# Nanobody design against a Flexistipes MoaD/ThiS family protein

The target is a MoaD/ThiS family protein from Flexistipes, possibly one domain of it. The site spans a face of its strands, nearby loops and the glycine-rich C-terminal tail.

Target sequence: MIKVKIYGILRGYTGAAGLDLKNGITAAEIKSRLFGDKLDHSYIKVLLNGEHVDDKTVLADTSVSLFYIGGGGYPGG

Starting binder, a 114-residue nanobody: DVQLQESGGGLVQAGGSLRLSCAASGSISSYIATGWWRQAPGKEREFVARILYGEITKLADSVKGRFTISIDSAENTLALQMNRLKPEDTAVYYCFAWDNVVYWGQGTQVTVSS

Predicted complex (target, then binder):
């Protein structure tokens, strides 16, 4: 089970602060399932243990946090 | 207009500890991200630590296991606890807050002597 925690403006698109997904999907697939064609997906950050994961990363039995964070001026490393 | 003020800097021996605080004119917990950067003499600023939504922390590799970042809601401050300090940690430490616009403090000097 992948537990997905959703923050900020992303909650307005999902209607929920959290949901569960089946194992064996990528970070890109999570974005596609939750947001479809909405938003620029390059600004949707998927974090595992506070660290960004690559879109091709396959996830299983974990918890991830999703944020919408623009590129310019963000100082969070 | 957001104002940030760092405090707690000073001179400390290697192996020692310091706790930096950052006070904000508004509620510190209302920002999307808050954190710290530092700048050593002759070097570019480097990321130290941040908290997203008051929950999700990240620390630079060079400080993991030694530094801890936290928000004190009662004092309305962001804190950086710095343990096992090294001379390489000598820098001006800048607090930031971000809510799609970045705000910087003026910095506090930390000097670690051998």
């Amino acid at each position: 089970m992948i537990k997905v925690k959703i923050y900020g403006i992303l909650r307005g698109y999902t209607g929920a602060a959290g949901l569960d997904l089946k194992n064996g999907i990528t970070a890109a697939e999570i974005k596609s399932r939750l947001f479809g064609d909405k938003l620029d997906h390059s600004y949707i950050k998927v974090l595992l243990n506070g660290e960004h994961v690559d879109d091709k990363t396959v996830l299983a039995d974990t918890s991830v946090s999703l944020f919408y964070i623009g590129g310019g001026g963000y100082p969070g490393g | 207009d957001v104002q940030l003020q760092e405090s707690g800097g000073g001179l400390v021996q290697a192996g020692g500890s310091l706790r930096l605080s950052c006070a904000a004119s508004g509620s510190i917990s209302s920002y999307i991200a808050t954190g710290w950067w530092r700048q050593a003499p002759g070097k570019e600023r480097e990321f130290v630590a941040r908290i997203l939504y008051g929950e999700i922390t990240k620390l630079a590799d060079s400080v993991k296991g030694r530094f801890t970042i936290s928000i004190d809601s009662a004092e309305n401050t962001l804190a950086l606890q710095m343990n096992r300090l090294k001379p390489e940690d000598t820098a001006v430490y800048y607090c930031f807050a971000w809510d799609n616009v970045v705000y910087w403090g003026q910095g506090t000097q930390v000097t670690v002597s051998s």

Nothing here is measured: all structures and effects on binding are computed. Numbering is sequential along each chain, with no antibody scheme. Each candidate is built on and compared with the baseline, the best design so far. Edits are always to the binder.

## 1. Y53W

Y53, in CDR2, rests against the target's Y7, G8 and F67. Under Y53W, the interface is predicted to weaken, so the baseline stays. The complex cannot be placed reliably; tryptophan's double ring may be too bulky here.

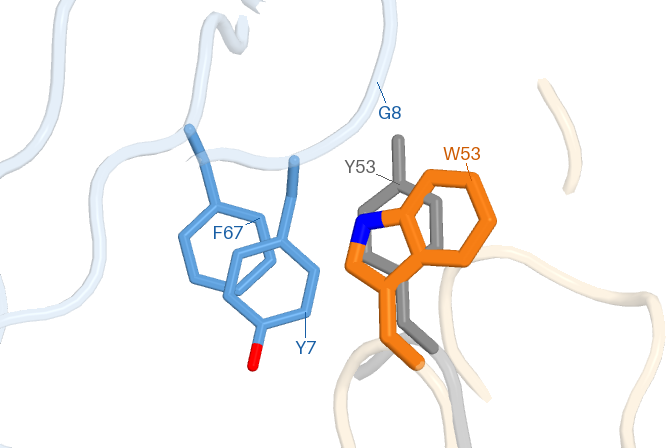
Y53W beside target Y7, G8 and F67, with the old side chain gray, the new one orange and target residues blue. Here and below, any dashes link polar atoms that lie close in one sampled model; the description keeps to bonds found in a majority of the models.

## 2. I56V

I56, in CDR2, touches target F67. The predicted change in binding for I56V is an increase, and the candidate becomes the baseline. V56 keeps F67 and also meets Y7. Losing a methyl group may let the loop sit closer to these rings while staying hydrophobic.

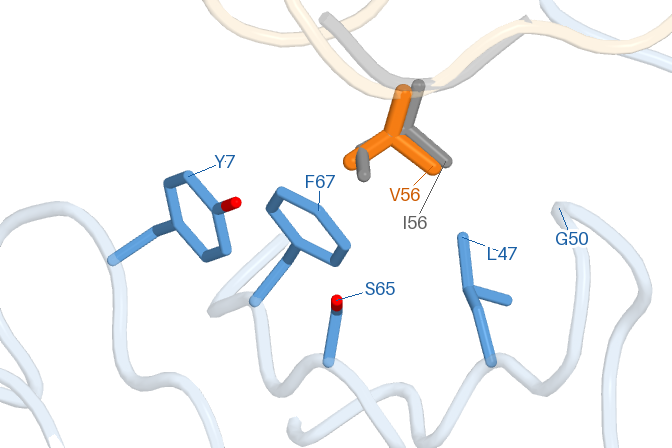
I56V with target Y7, L47, G50, S65 and F67.

## 3. L52D

L52, in CDR2, lies against target F67 and Y74. With L52D, the binder is predicted to fall far short of the baseline. No dependable pose emerges. Leucine probably fits these rings closely, whereas aspartate brings a charge that is costly to bury.

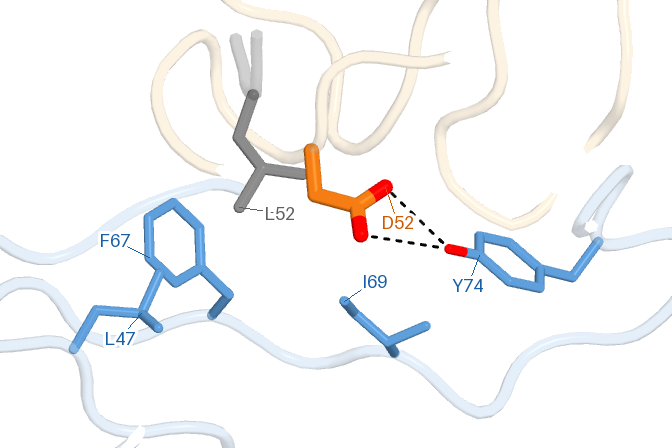
L52D with target L47, F67, I69 and Y74.

## 4. E55I

E55, in CDR2, leans on target Y7 and hydrogen-bonds to it. For E55I, modelled binding shows a large loss relative to the baseline. Its pose is uncertain. Isoleucine's side chain cannot hydrogen-bond, which suggests this position needs a polar group.

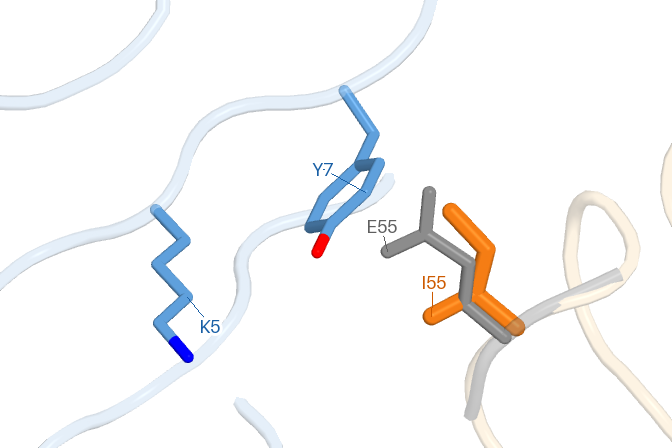
E55I with target K5 and Y7.

## 5. Y31M

Y31, in CDR1, has no consistent contact with the target. The Y31M variant is expected to bind about the same, and the baseline stays. M31 makes no lasting contact either, so the swap probably lies outside the interface.

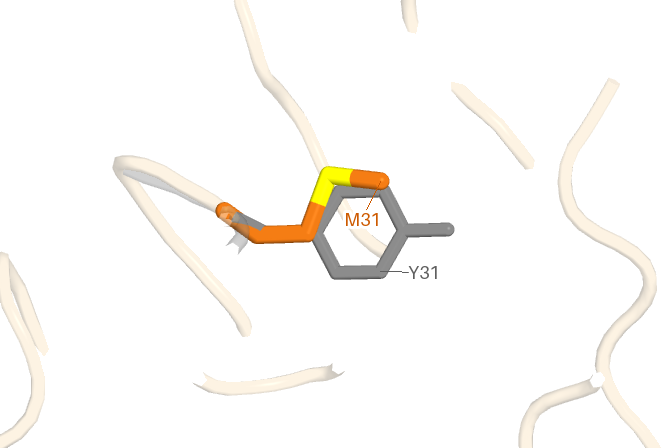
Y31M, with no target residue near enough to draw.

## 6. R50M

R50, in CDR2, hydrogen-bonds to target Y74 and the backbone of G50 and G76, and rests on G76. Under R50M, the predicted interface becomes weaker, and the edit is dropped. The binding geometry is unresolved. Methionine is long like arginine, but likely a poor partner for exposed backbone groups.

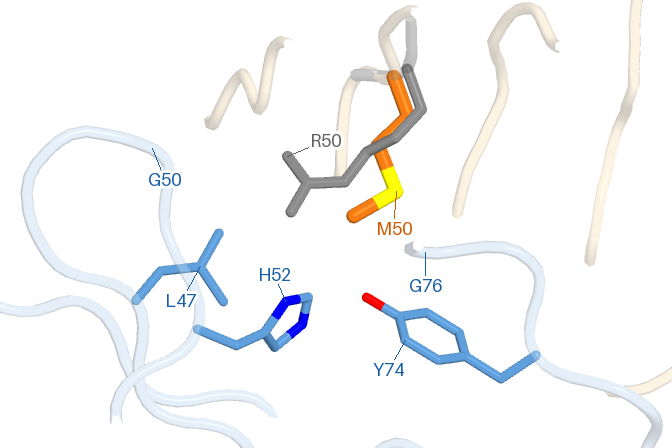
R50M with target L47, G50, H52, Y74 and G76.

## 7. E55G

This edit removes the side chain of E55, the CDR2 residue that touches and hydrogen-bonds to target Y7. The computed change in binding for E55G is a large decrease. No reliable pose results. Like isoleucine, glycine lacks a polar side chain, and it may also loosen the loop.

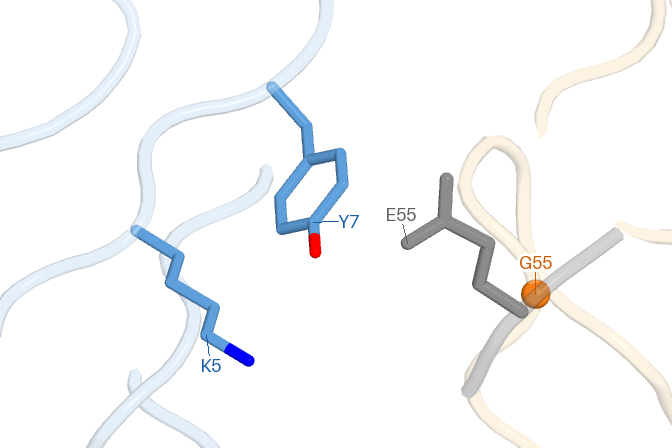
E55G with target K5 and Y7.

## 8. L52M and F96L

L52 contacts target F67 and Y74, while F96, in CDR3, lies against target P75. With L52M and F96L, the binder is predicted to underperform the baseline badly. The complex is poorly defined. Both new residues are hydrophobic, so shape may be the problem, though neither edit can be singled out.

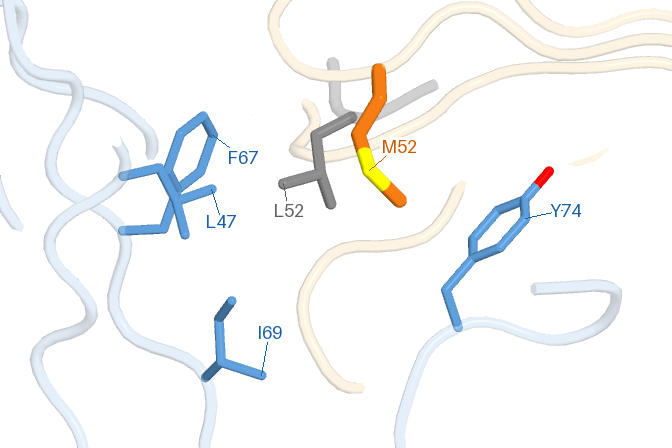
L52M with target L47, F67, I69 and Y74.

## 9. Y53F

Y53F removes the hydroxyl from the CDR2 ring that meets target Y7, G8 and F67. Modelled binding is at parity with the baseline, which stays.

The pose shifts, and F53 touches target Y7, L47, S65 and F67. Binder I32 gains Y7 and F67, and V56 gains G50. Meanwhile R50 loses its hydrogen bonds to G50 and Y74, and L52 leaves Y74. Gains and losses appear to cancel.

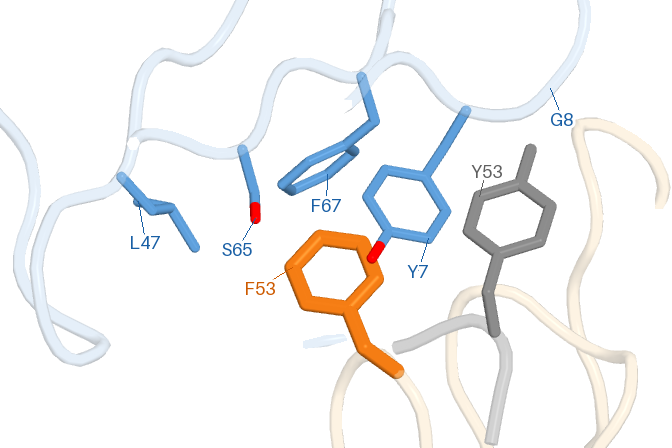
Y53F with target Y7, G8, L47, S65 and F67.

## 10. Y53I

Y53I replaces that same ring, against target Y7, G8 and F67, with a branched aliphatic side chain. This variant is expected to bind far better and becomes the baseline.

The pose shifts, seating I53 against target Y7, L47 and F67. Binder I32 picks up Y7 and F67, and V56 reaches G50. Hydrogen bonds from R50 to G50 and from E55 to Y7 disappear, as does L52's contact with Y74.

Phenylalanine gives a similar rearrangement without the benefit, so isoleucine's compact shape probably fits this hydrophobic patch better than a ring does. Unlike that candidate, this one also keeps the bond from R50 to Y74.

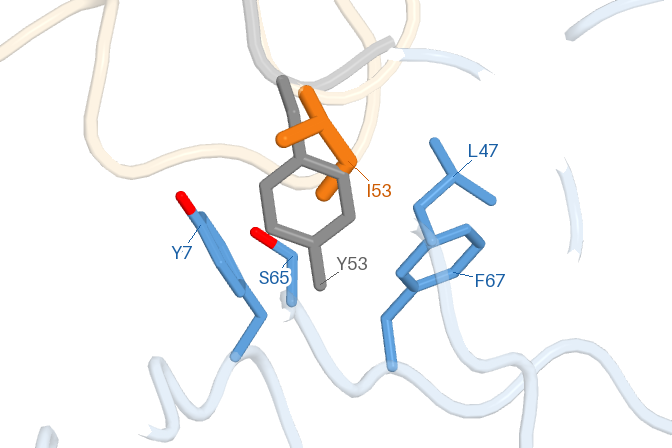
Y53I with target Y7, L47, S65 and F67, the old binder laid onto the new pose.

## 11. R50P

R50 now hydrogen-bonds to target Y74 and the backbone of G76, which it also rests on. Under R50P, the interface is predicted to become much weaker. No trustworthy pose is found. Proline cannot donate a hydrogen bond and may distort the binder's backbone.

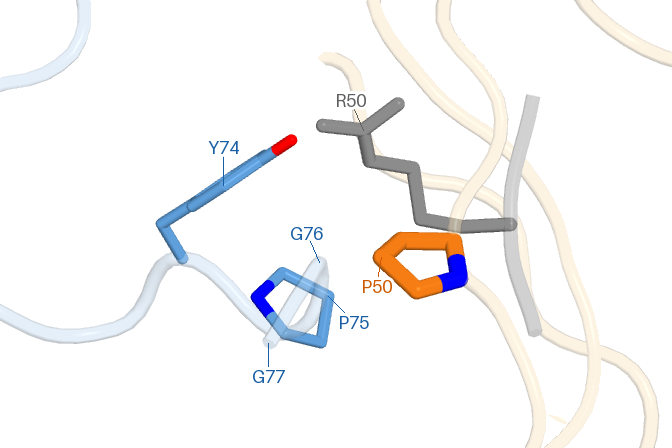
R50P with target Y74, P75, G76 and G77, the variant laid onto the baseline's pose.

## 12. I32L and N100H

I32, in CDR1, contacts target Y7 and F67. N100, in CDR3, touches target I9 and hydrogen-bonds to the backbone of I9 and Y68. The predicted change in binding for I32L with N100H is a steep decrease. The binder's placement is uncertain. Altered branching could spoil the packing, or histidine could misalign the hydrogen bonds; the effects cannot be separated.

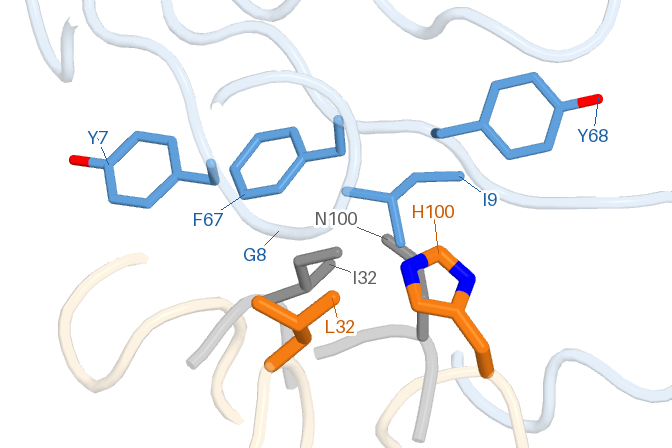
I32L and N100H with target Y7, G8, I9, F67 and Y68.

## 13. R50F and F96W

R50 hydrogen-bonds to target Y74 and G76, and F96 sits against target P75. With R50F and F96W, the binder is predicted to trail the baseline by a wide margin. The model settles on no clear pose. Lost polar contacts or crowding around the tail could explain this, and either edit may be responsible.

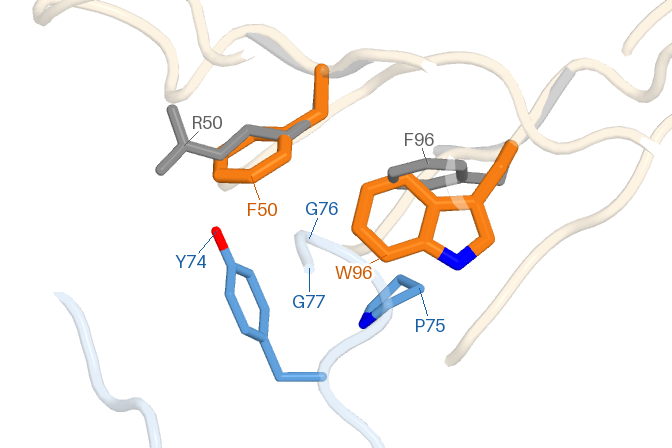
R50F and F96W with target Y74, P75, G76 and G77, the variant laid onto the baseline's pose.

## 14. W98E

W98, in CDR3, spreads over target I69, G73, Y74 and P75 and hydrogen-bonds to the G73 backbone. For W98E, computed binding shows a large loss against the baseline. The pose is unreliable. Glutamate probably cannot replace the broad ring surface, and it puts a charge beside hydrophobic residues.

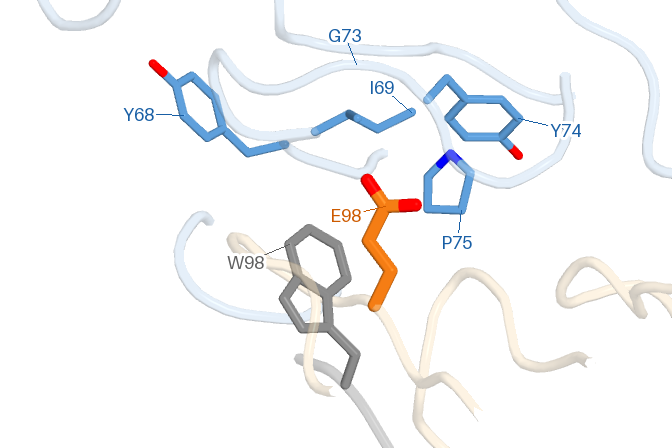
W98E with target Y68, I69, G73, Y74 and P75.

## 15. S30D and Y31M

In CDR1, S30 grazes target Y7 and R11, and Y31 now brushes Y7. The variant with S30D and Y31M is expected to bind better, and both edits enter the baseline.

D30 forms a salt bridge with target R11, while M31 still only brushes Y7. The charge pair is the likely reason, since Y31M alone is neutral on an earlier baseline, but S30D is never tested by itself.

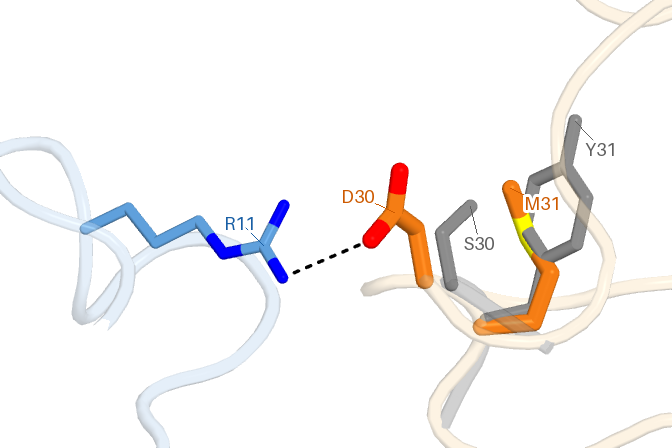
S30D and Y31M with target R11.

## 16. R50P

R50P is applied to the updated baseline, where R50 still hydrogen-bonds to target Y74 and G76. The predicted interface becomes far weaker. Again the pose is unresolved, suggesting that the CDR1 edits cannot offset proline's rigidity and lack of a donor.

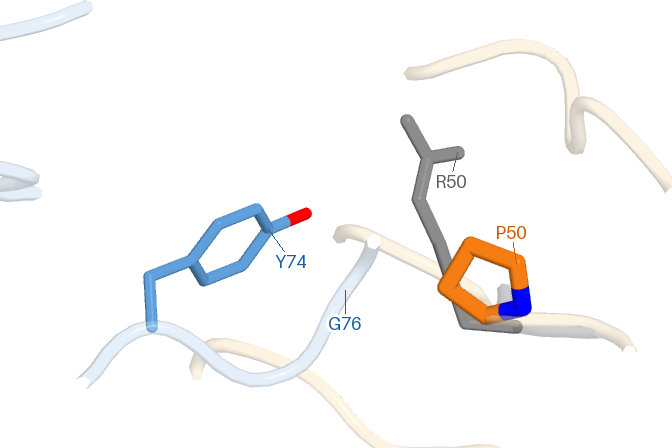
R50P with target Y74 and G76, the variant laid onto the baseline's pose.

## 17. M31S and W98A

M31 lightly touches target Y7, while W98 covers target I69, G73, Y74 and P75. The computed change in binding for M31S with W98A is a large decrease. No convincing complex forms. Losing the tryptophan ring is the more plausible cause, given W98E, though this pair does not isolate it.

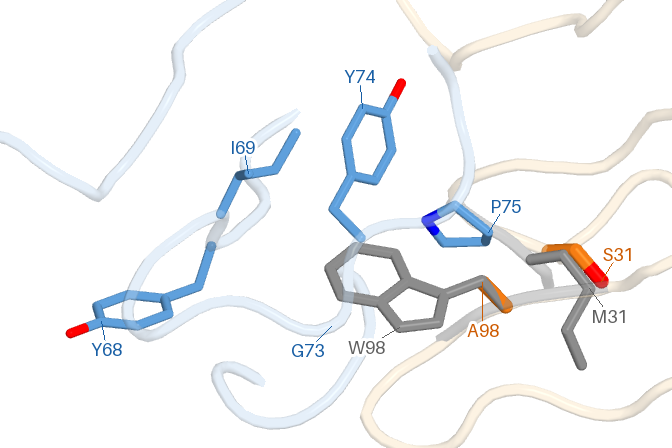
M31S and W98A with target Y68, I69, G73, Y74 and P75, the variant laid onto the baseline's pose.

## 18. W98D

W98D puts a short acid in place of the ring that covers target I69 and G73 to P75. The binder is predicted to underperform the baseline heavily.

D98 only skims target Y74 and P75. Binder W37 and R50 lose hydrogen bonds to the P75 and G76 backbone, and F47 leaves G77. New bonds from binder K58 to the G76 backbone and D99 to the G8 backbone do not appear to compensate. Tryptophan likely holds the tail in place for its neighbors.

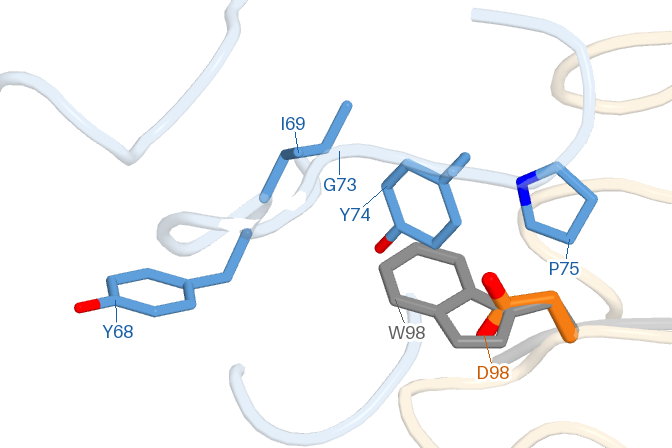
W98D with target Y68, I69, G73, Y74 and P75.

## 19. R50S

R50S shortens the CDR2 residue that hydrogen-bonds to target Y74 and the G76 backbone. Modelled binding is level with the baseline, which stays.

S50 loses the Y74 bond but still touches G76 and bonds to its backbone. Binder A33 gains contact with Y74 and K58 with G77, while W98 loses its packing against G73. Since serine is tolerated and methionine and proline are not, hydrogen bonding probably matters more here than length or charge.

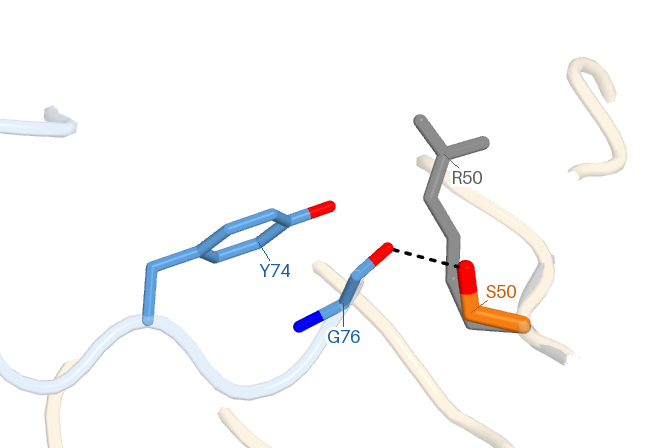
R50S with target Y74 and G76.

## The best design and what the target wants

Candidate 15 is the best overall, carrying S30D, Y31M, Y53I and I56V. It is predicted to bind far better than the start, with a confidently modelled interface.

Final sequence: DVQLQESGGGLVQAGGSLRLSCAASGSISDMIATGWWRQAPGKEREFVARILIGEVTKLADSVKGRFTISIDSAENTLALQMNRLKPEDTAVYYCFAWDNVVYWGQGTQVTVSS

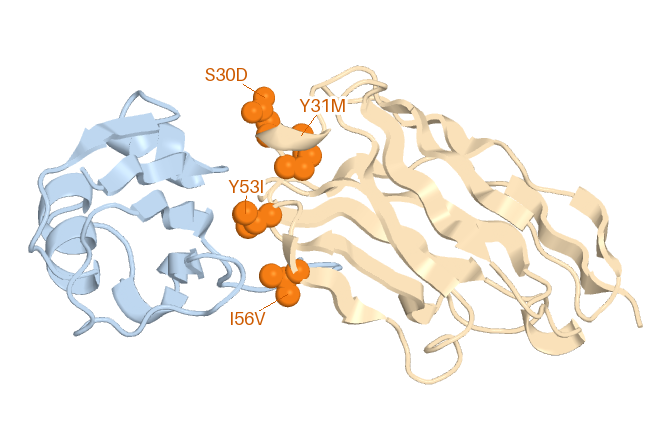
The final complex, with the target pale blue, the binder pale orange and side chains that differ from the start as orange spheres.

On the target's Y7, L47 and F67 patch, the predictions favor compact, branched hydrophobic residues: binder I53 and V56, supported by I32 and L52. Rings at 53 fare worse than isoleucine, and aspartate at 52 fares poorly.

Along the target's tail, they favor keeping binder W98, with F96 and framework W37 against P75 and framework F47 against G76 and G77. Binder position 50 appears to need a hydrogen-bonding residue for G76, either arginine or serine.

Around the edges, the favored design pairs binder D30 with target R11, N100 with the I9 and Y68 backbone, and E55 with the G50 backbone. Binder position 31 accepts tyrosine or methionine. The predictions argue against acids at 98, proline or methionine at 50, and isoleucine or glycine at 55. Edits at 32, 96 and 100 fare poorly only as parts of pairs, so their individual needs remain uncertain.